# Reading substitutions in a minibinder against CutA

The target is the periplasmic divalent cation tolerance protein CutA from Granulibacter bethesdensis: MTEEKPVVVYATCADEEEARRIGRALIEACLAACVNMRPHTAIYRWNGQIEEGAEFGLLIKTTASQQEAAMALIRQMHSYELPGILCLHVAGGDPAYLQWICDNAGGQR

The starting design is a 72-residue minibinder: GPPPRRKKKSAESREPVALAIRFIKKLRSHKHDGGGDSFEDYFELKKLLKMAKKNPDLAIFLMALLKNAFKQ

Here is the predicted structure of the unmutated complex.
């Protein structure tokens, strides 16, 4: 028997509109309990040069059973060919909050 | 390696997600209210399944949506 485990999927988006569109889709699809949106600057090497660009990050509170579908939705909706998408294990946290994620990632309020 | 900003050539990939979400919302509403158009639901599902046959991400996503919709 496998207990439901909370995870965080982290994804980077080109801009606020994309992040909001993907975040709303995840909630509407019942694949996440909550999505946090945050602006950030990316620094990376491209064609031998170090470049910077503005992006938006998504922190997606979901579960181990839903994370594959959440990442599939992100890949499907994302404007990039190779979007930054990670699944992060939750080593611990406030028990009530972790339970809330597990109770709400599959839909129904 | 390639930069994370390399963009897809087409925005067509977003339409199937919107269709799948809309379909699931309709399905949940119809089952709860006991009403709706069952032939329309059937044809929409077949359309989504055809799209998913050649798109593994859509298949994964659609299966998860259906599983969540029929949990009760």
């Amino acid at each position: 028997m496998t207990e439901e485990k909370p995870v965080v999927v982290y994804a980077t988006c080109a801009d606020e509109e994309e992040a909001r569109r993907i975040g709303r889709a995840l909630i509407e699809a019942c694949l996440a309990a909550c999505v946090n949106m945050r602006p950030h600057t990316a620094i990376y090497r491209w064609n031998g040069q170090i470049e910077e660009g503005a992006e938006f990050g998504l922190l997606i509170k979901t579960t181990a059973s839903q994370q594959e579908a959440a990442m599939a939705l992100i890949r499907q909706m994302h404007s990039y060919e190779l979007p930054g998408i990670l699944c992060l294990h939750v080593a611990g946290g406030d028990p009530a909050y972790l339970q809330w994620i597990c109770d709400n990632a599959g839909g129904q309020r | 390696g390639p930069p994370p900003r390399r963009k897809k050539k087409s925005a067509e990939s977003r339409e199937p997600v919107a269709l799948a979400i809309r379909f699931i919302k309709k399905l949940r509403s119809h089952k709860h209210d006991g009403g709706g158009d069952s032939f329309e639901d059937y044809f929409e599902l077949k359309k989504l399944l055809k799209m998913a046959k050649k798109n593994p991400d859509l298949a994964i996503f659609l299966m998860a949506l259906l599983k969540n919709a029929f949990k009760q």

The site combines a helical face of the target, including A25, E28, A29, A69, A72, L73, R75, Q76 and M77, with neighboring strands and loops bearing Y44, W46 and Y80. The binder's helices 1 and 3 lie on the helical face, while its N-terminal loop reaches the aromatic residues.

All complexes described here are computer models, so structures and binding outcomes alike are predicted rather than measured. Each step makes substitutions in the binder and is compared with the parent sequence, the best design up to that point.

## Step 1

Problem: What follows from R6->F in the N-terminal loop and I21->N in helix 1?

Solution: The variant is predicted to bind worse, and the parent sequence stays. In the parent, R6 only grazes target S79, Y80 and E81, while I21 packs against target A25, E28 and A29. The variant has no reliable pose. Polar asparagine may suit the alanine patch poorly, but the two substitutions cannot be separated.

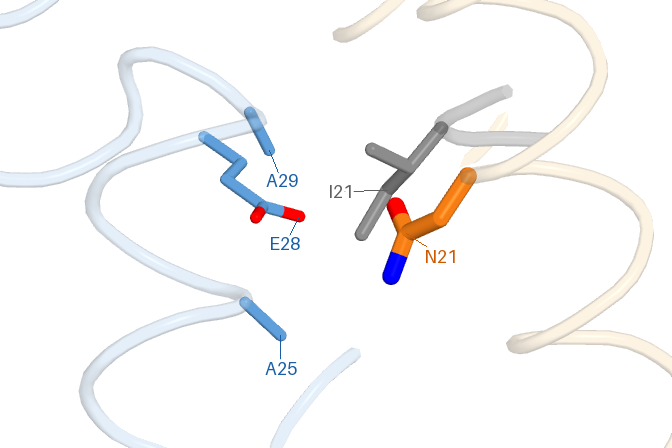
I21->N beside target A25, E28 and A29, with the old side chain gray, the new one orange and target residues blue. In every panel, a dashed line is a polar contact in that particular model; the description keeps to bonds found in a majority of the models.

## Step 2

Problem: How does H32->R in helix 1 affect the design?

Solution: Predicted binding is about the same, so the substitution is not kept. Neither histidine nor arginine holds a steady contact with the target, which probably explains the indifference.

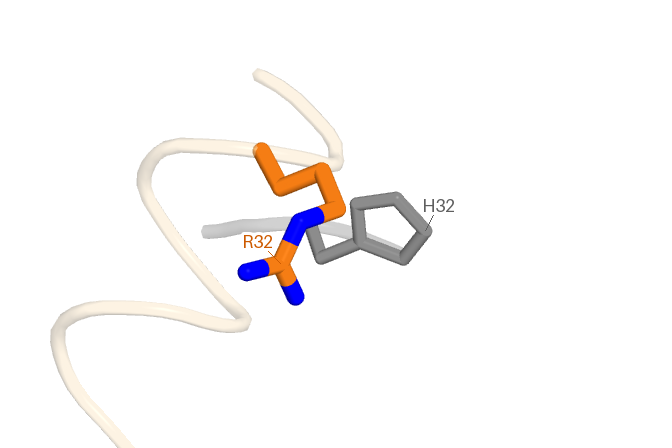
H32->R, with no target residue near enough to be drawn.

## Step 3

Problem: What does R6->Q do in the N-terminal loop?

Solution: The design is about as likely to bind as before, by the model, and the parent stands. Where arginine makes glancing contact, glutamine packs on target Y80 and L82 and hydrogen-bonds to the L82 backbone. Binder P2 also gains packing nearby. Added contacts evidently need not improve a prediction.

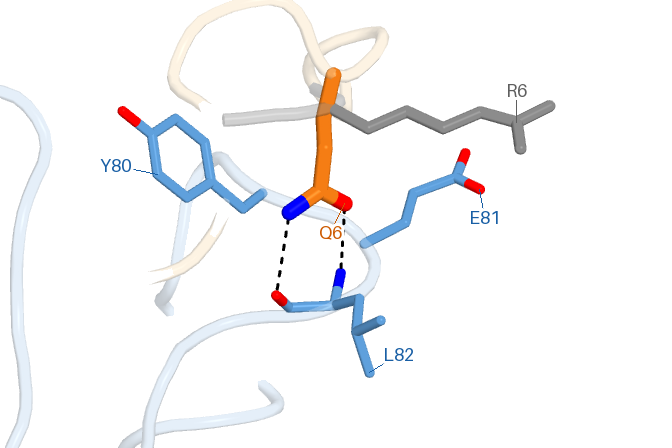
R6->Q with target Y80, E81 and L82.

## Step 4

Problem: How does the design fare with L58->F in helix 3?

Solution: It is predicted to bind better and becomes the parent sequence. Both leucine and phenylalanine merely brush target Q76, and binder N68 loses its hydrogen bond to the target C30 backbone, so the contacts do not explain the gain. The larger hydrophobic ring might steady the binder's own helices.

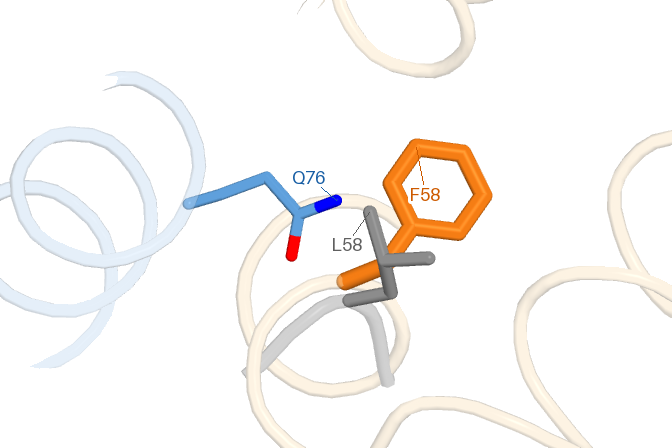
L58->F near target Q76.

## Step 5

Problem: What happens with R14->K in helix 1 and F58->N in helix 3?

Solution: By the model, this variant is far less likely to bind, and it is dropped. Parent R14 packs on target R21 and M77, despite sharing R21's positive charge, while F58 lies at the edge of target Q76. Lysine keeps that charge, and asparagine replaces a hydrophobic ring with a small amide. With no dependable pose, this step alone cannot assign the loss.

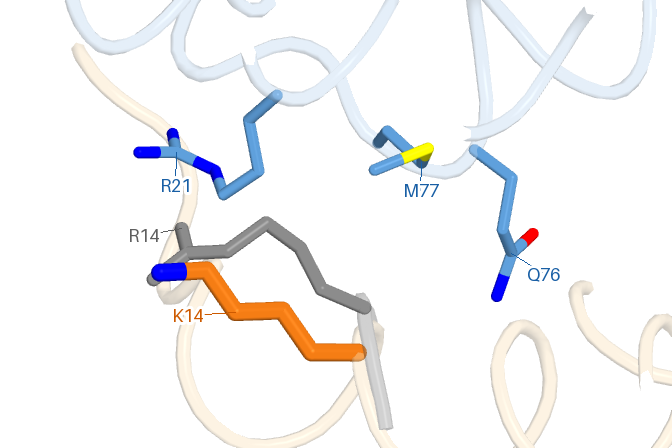
R14->K with target R21, Q76 and M77.

## Step 6

Problem: What is the effect of R5->M in the N-terminal loop with F58->L in helix 3?

Solution: Predicted binding is worse, and neither substitution is kept. R5 packs on target Y44 and forms a salt bridge with target E55; uncharged methionine packs on target W46 instead. L58 still only skims target Q76. Undoing the gain of step 4 could account for the decline without any harm from methionine.

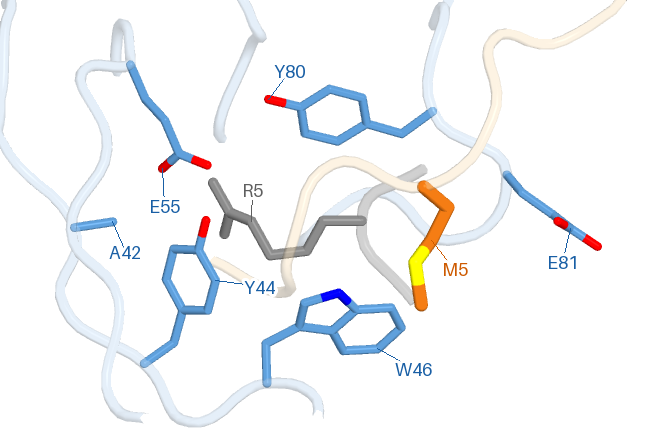
R5->M near target Y44, W46 and E55.

## Step 7

Problem: What comes of I60->F in helix 3?

Solution: This single substitution is predicted to bind far worse and is discarded. I60 packs on target E68, A69 and A72, whereas the phenylalanine variant finds no reliable pose. Small alanines let helices approach closely, and a rigid ring probably demands more room than this spot offers.

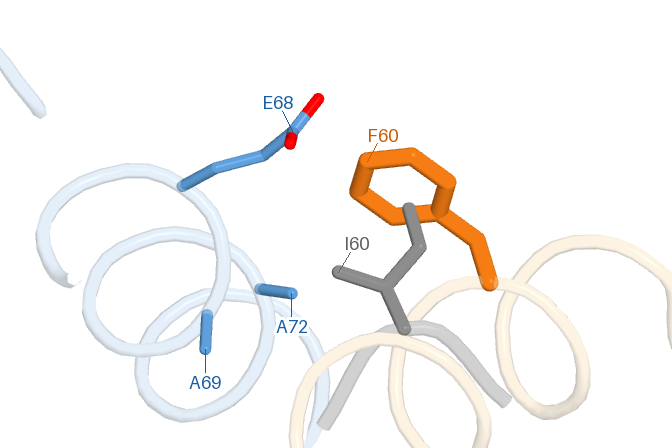
I60->F against target E68, A69 and A72.

## Step 8

Problem: How do K9->Q in the N-terminal loop and R28->Y in helix 1 change the prediction?

Solution: Predicted binding hardly moves, and the parent remains. Position 9 has no steady target contact with either side chain, and tyrosine loses only R28's faint touch on target Q108. Both positions appear peripheral. Binder S13 also loses a hydrogen bond to the target Q76 backbone, with no evident net cost.

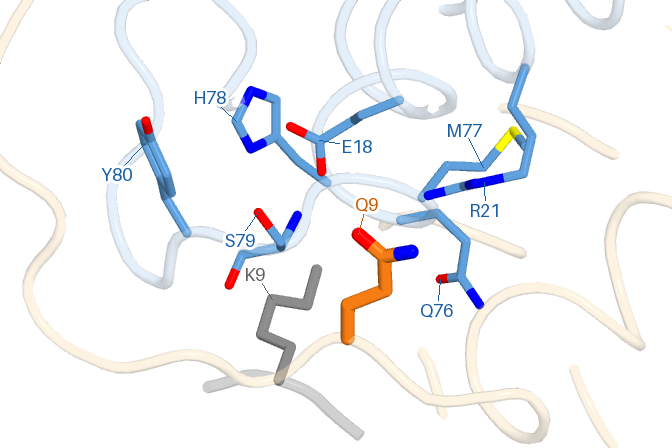
K9->Q in the vicinity of target H78, S79 and Y80.

## Step 9

Problem: What does F58->N in helix 3 do by itself?

Solution: The variant is far less likely to bind, by the model, and is set aside. Asparagine, like phenylalanine, scarcely reaches target Q76, but the hydrogen bonds to Q76 from binder N55 and the S13 backbone disappear. Phenylalanine outranks both leucine and asparagine, suggesting that hydrophobic bulk here helps position neighboring residues. This substitution could also suffice to explain step 5.

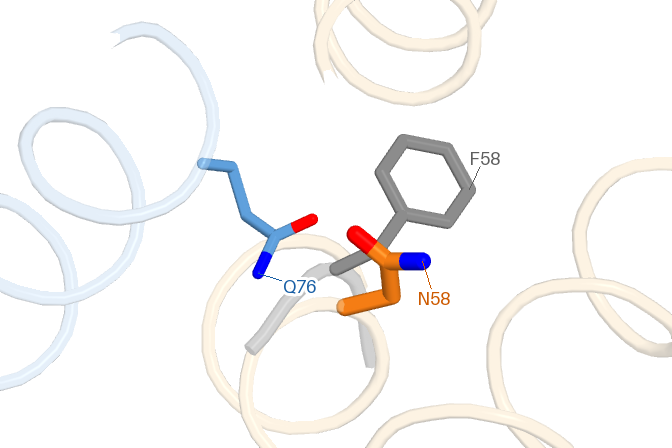
F58->N near target Q76.

## Step 10

Problem: What results from K7->T in the N-terminal loop and D57->W in helix 3?

Solution: The pair is predicted to bind far worse, so the parent stays. Threonine turns K7's slight contact with target S79 into hydrogen bonds to its backbone. Tryptophan packs on target A72 and R75, as aspartate does, but cannot form the salt bridge with R75. Binder I60 also loses contact with target A69. Lost charge pairing and added bulk are plausible causes, though neither substitution is tested alone.

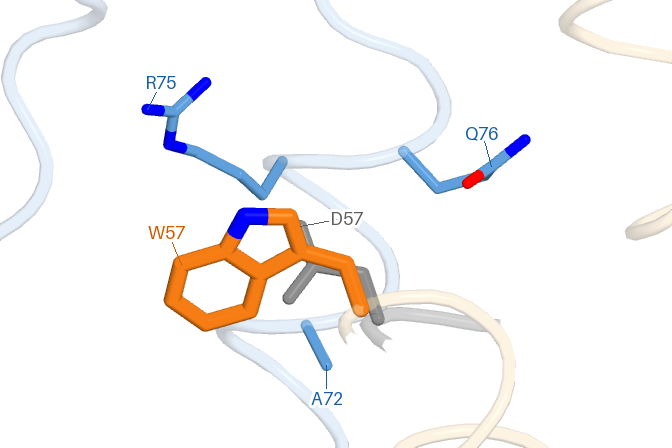
D57->W with target A72, R75 and Q76.

## Step 11

Problem: How does the design respond to P2->R and K8->R, both in the N-terminal loop?

Solution: It is about equally likely to bind, by the model, and neither is adopted. P2's packing on target W46 gives way to a light touch on target L82, while position 8 remains marginal beside target S79. Binder R5 gains a salt bridge with target E51. The loop seems able to trade contacts at little cost.

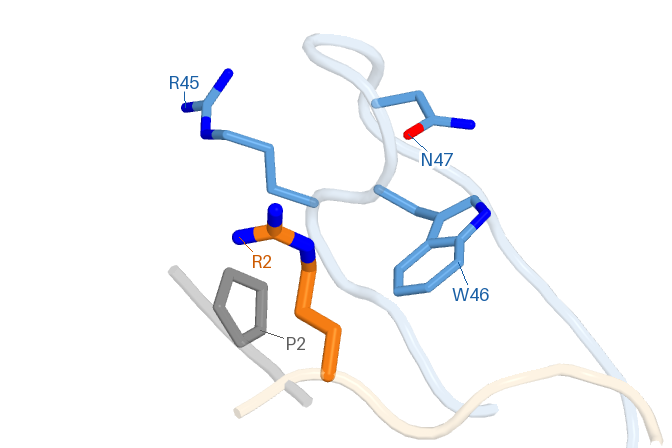
P2->R near target R45, W46 and N47.

## Step 12

Problem: What happens when helix 1 takes R14->Y and V17->Y?

Solution: Predicted binding is far worse, with no trustworthy pose, and the parent is retained. R14 packs on target R21 and M77, and V17 nestles against target L73, Q76 and M77. Tyrosine removes the like-charge pairing at position 14, but the two rings may crowd the surface around M77. Their separate effects are unknown.

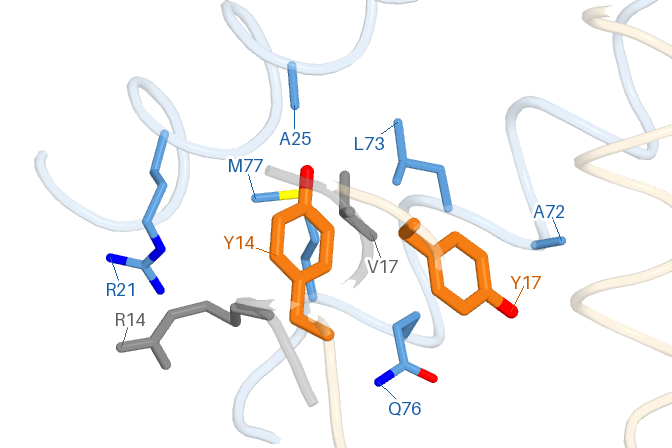
R14->Y and V17->Y with target R21, L73, Q76 and M77.

## Step 13

Problem: What follows from R5->Y in the N-terminal loop with F58->L in helix 3?

Solution: The model makes this variant less likely to bind, and it is not kept. Tyrosine preserves R5's packing on target Y44 and adds target L82, but gives up the salt bridge with target E55. L58 remains barely in reach of target Q76. As in step 6, losing phenylalanine may be explanation enough.

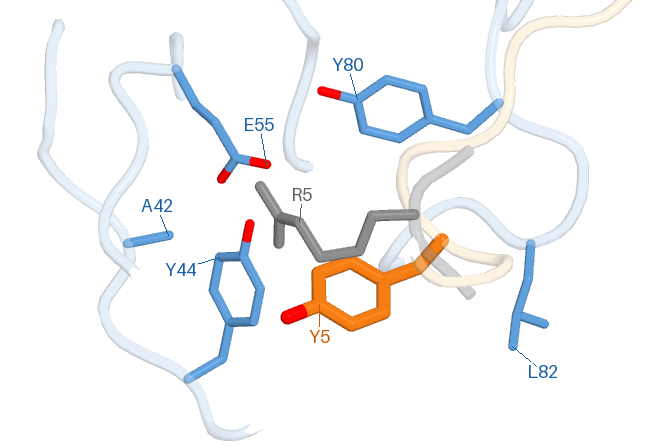
R5->Y with target Y44, E55 and L82.

## Step 14

Problem: What is the effect of K9->G in the N-terminal loop and S13->R in helix 1?

Solution: The design is predicted to bind better, and both substitutions enter the parent sequence. R13 retains serine's hydrogen bonds with target Q76 and, being longer, also reaches the target H78 backbone. Glycine, like lysine, makes no steady contact, though its flexibility may help the loop settle: binder P3, P4 and R5 gain packing on target W46, Y80 and E81, respectively. Either substitution could contribute.

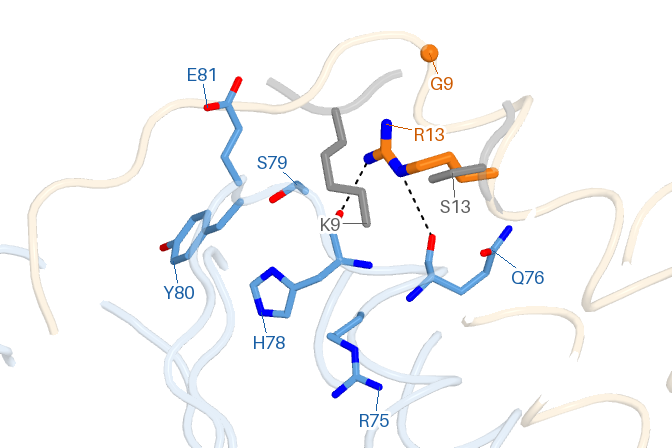
S13->R and K9->G near target Q76, H78 and S79.

## Step 15

Problem: How does the design fare with R13->A in helix 1 and F61->N in helix 3?

Solution: It is far less likely to bind, by the model, and the parent holds. No reliable pose emerges. Alanine cannot make R13's side-chain hydrogen bonds to the backbone of target Q76 and H78. Asparagine is a poor chemical match for target A29, L31 and L73, the hydrophobic patch that F61 covers. Both losses may matter.

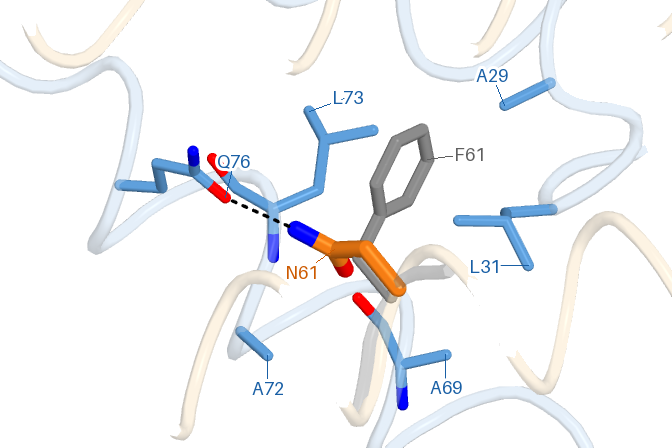
F61->N with target A29, L31 and L73.

## Step 16

Problem: What comes of P2->A and P4->K, both in the N-terminal loop?

Solution: Predicted binding is better, and this variant becomes the parent sequence. P2 has no steady contact in the preceding parent, whereas A2 packs on target L82. K4 keeps proline's packing on target Y80, adds target E55 and hydrogen-bonds to the target A54 backbone. Binder R13 trades its bond to target H78 for another to Q76. Lysine's reach and a less rigid loop may both help, but the credit cannot be divided.

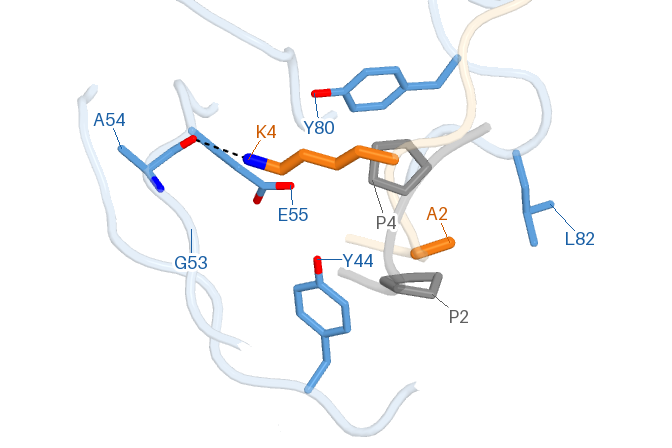
P4->K and P2->A with target A54, E55, Y80 and L82.

## Step 17

Problem: What do V17->A in helix 1 and L65->A in helix 3 do?

Solution: Together they are predicted to bind far worse and are dropped. Of valine's partners, target L73, Q76 and M77, A17 keeps only M77. L65 packs on target A29, which A65 scarcely reaches. Binder R13 also loses side-chain contacts with target Q76. The shorter side chains probably leave the interface underfilled, although their shares are unresolved.

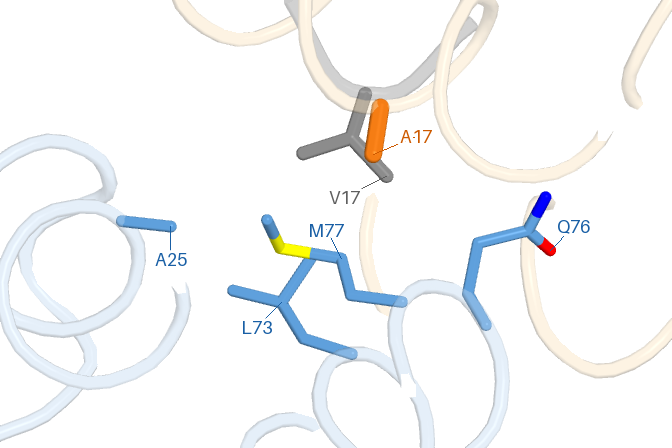
V17->A with target A25, L73, Q76 and M77.

## Step 18

Problem: What results from K4->Y in the N-terminal loop and D57->I in helix 3?

Solution: By the model, the variant is far less likely to bind, and the parent stays. Tyrosine packs on target W46, abandoning K4's contacts with target A54, E55 and Y80. Isoleucine packs on target R75 and Q76 but loses aspartate's salt bridge with R75. The echo of step 10 suggests that this charge pair matters, though both steps include a second substitution.

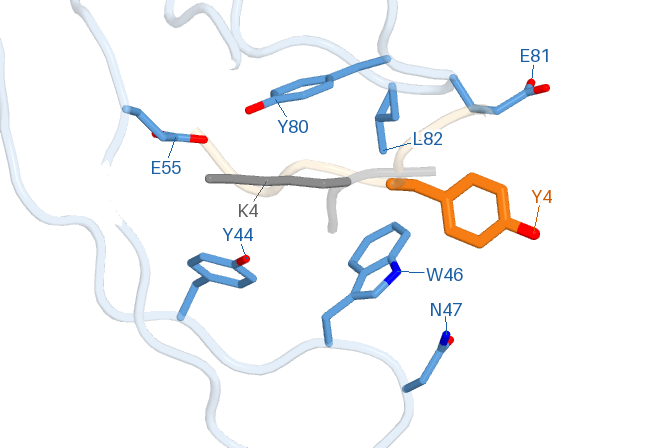
K4->Y near target W46, E55 and Y80.

## The resulting design

The best design comes from step 16 and carries P2->A, P4->K, K9->G, S13->R and L58->F. It is predicted to bind far better than the start, with a confidently modeled interface.

Its sequence is: GAPKRRKKGSAERREPVALAIRFIKKLRSHKHDGGGDSFEDYFELKKLLKMAKKNPDFAIFLMALLKNAFKQ

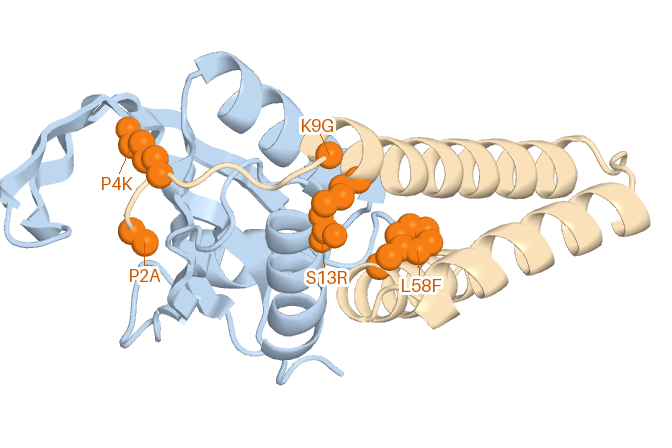
The whole final complex, with the target pale blue, the binder pale orange and side chains that differ from the start as orange spheres.

## What this target wants from a binder

The predictions favor closely fitted hydrophobic side chains on the target's helical face: binder V17 against L73 and M77, I21 against A25, I60 against A69 and A72, F61 against A29, L31 and L73, and L65 against A29. They also favor phenylalanine at binder position 58, probably as structural support.

Around this patch, the favored design pairs charges, binder D57 with target R75 and binder K25 with target E28, and offers target Q76 hydrogen bonds from binder R13 and N55. Its N-terminal loop, with fewer prolines and a long, basic K4, follows target E55 and S79 through L82.

The clearest things to avoid, by the model, are phenylalanine at binder position 60 and asparagine at 58. Paired substitutions also caution against removing the acid at 57, putting polar residues at 21 or 61, shrinking 17 and 65, or placing rings at 14 and 17.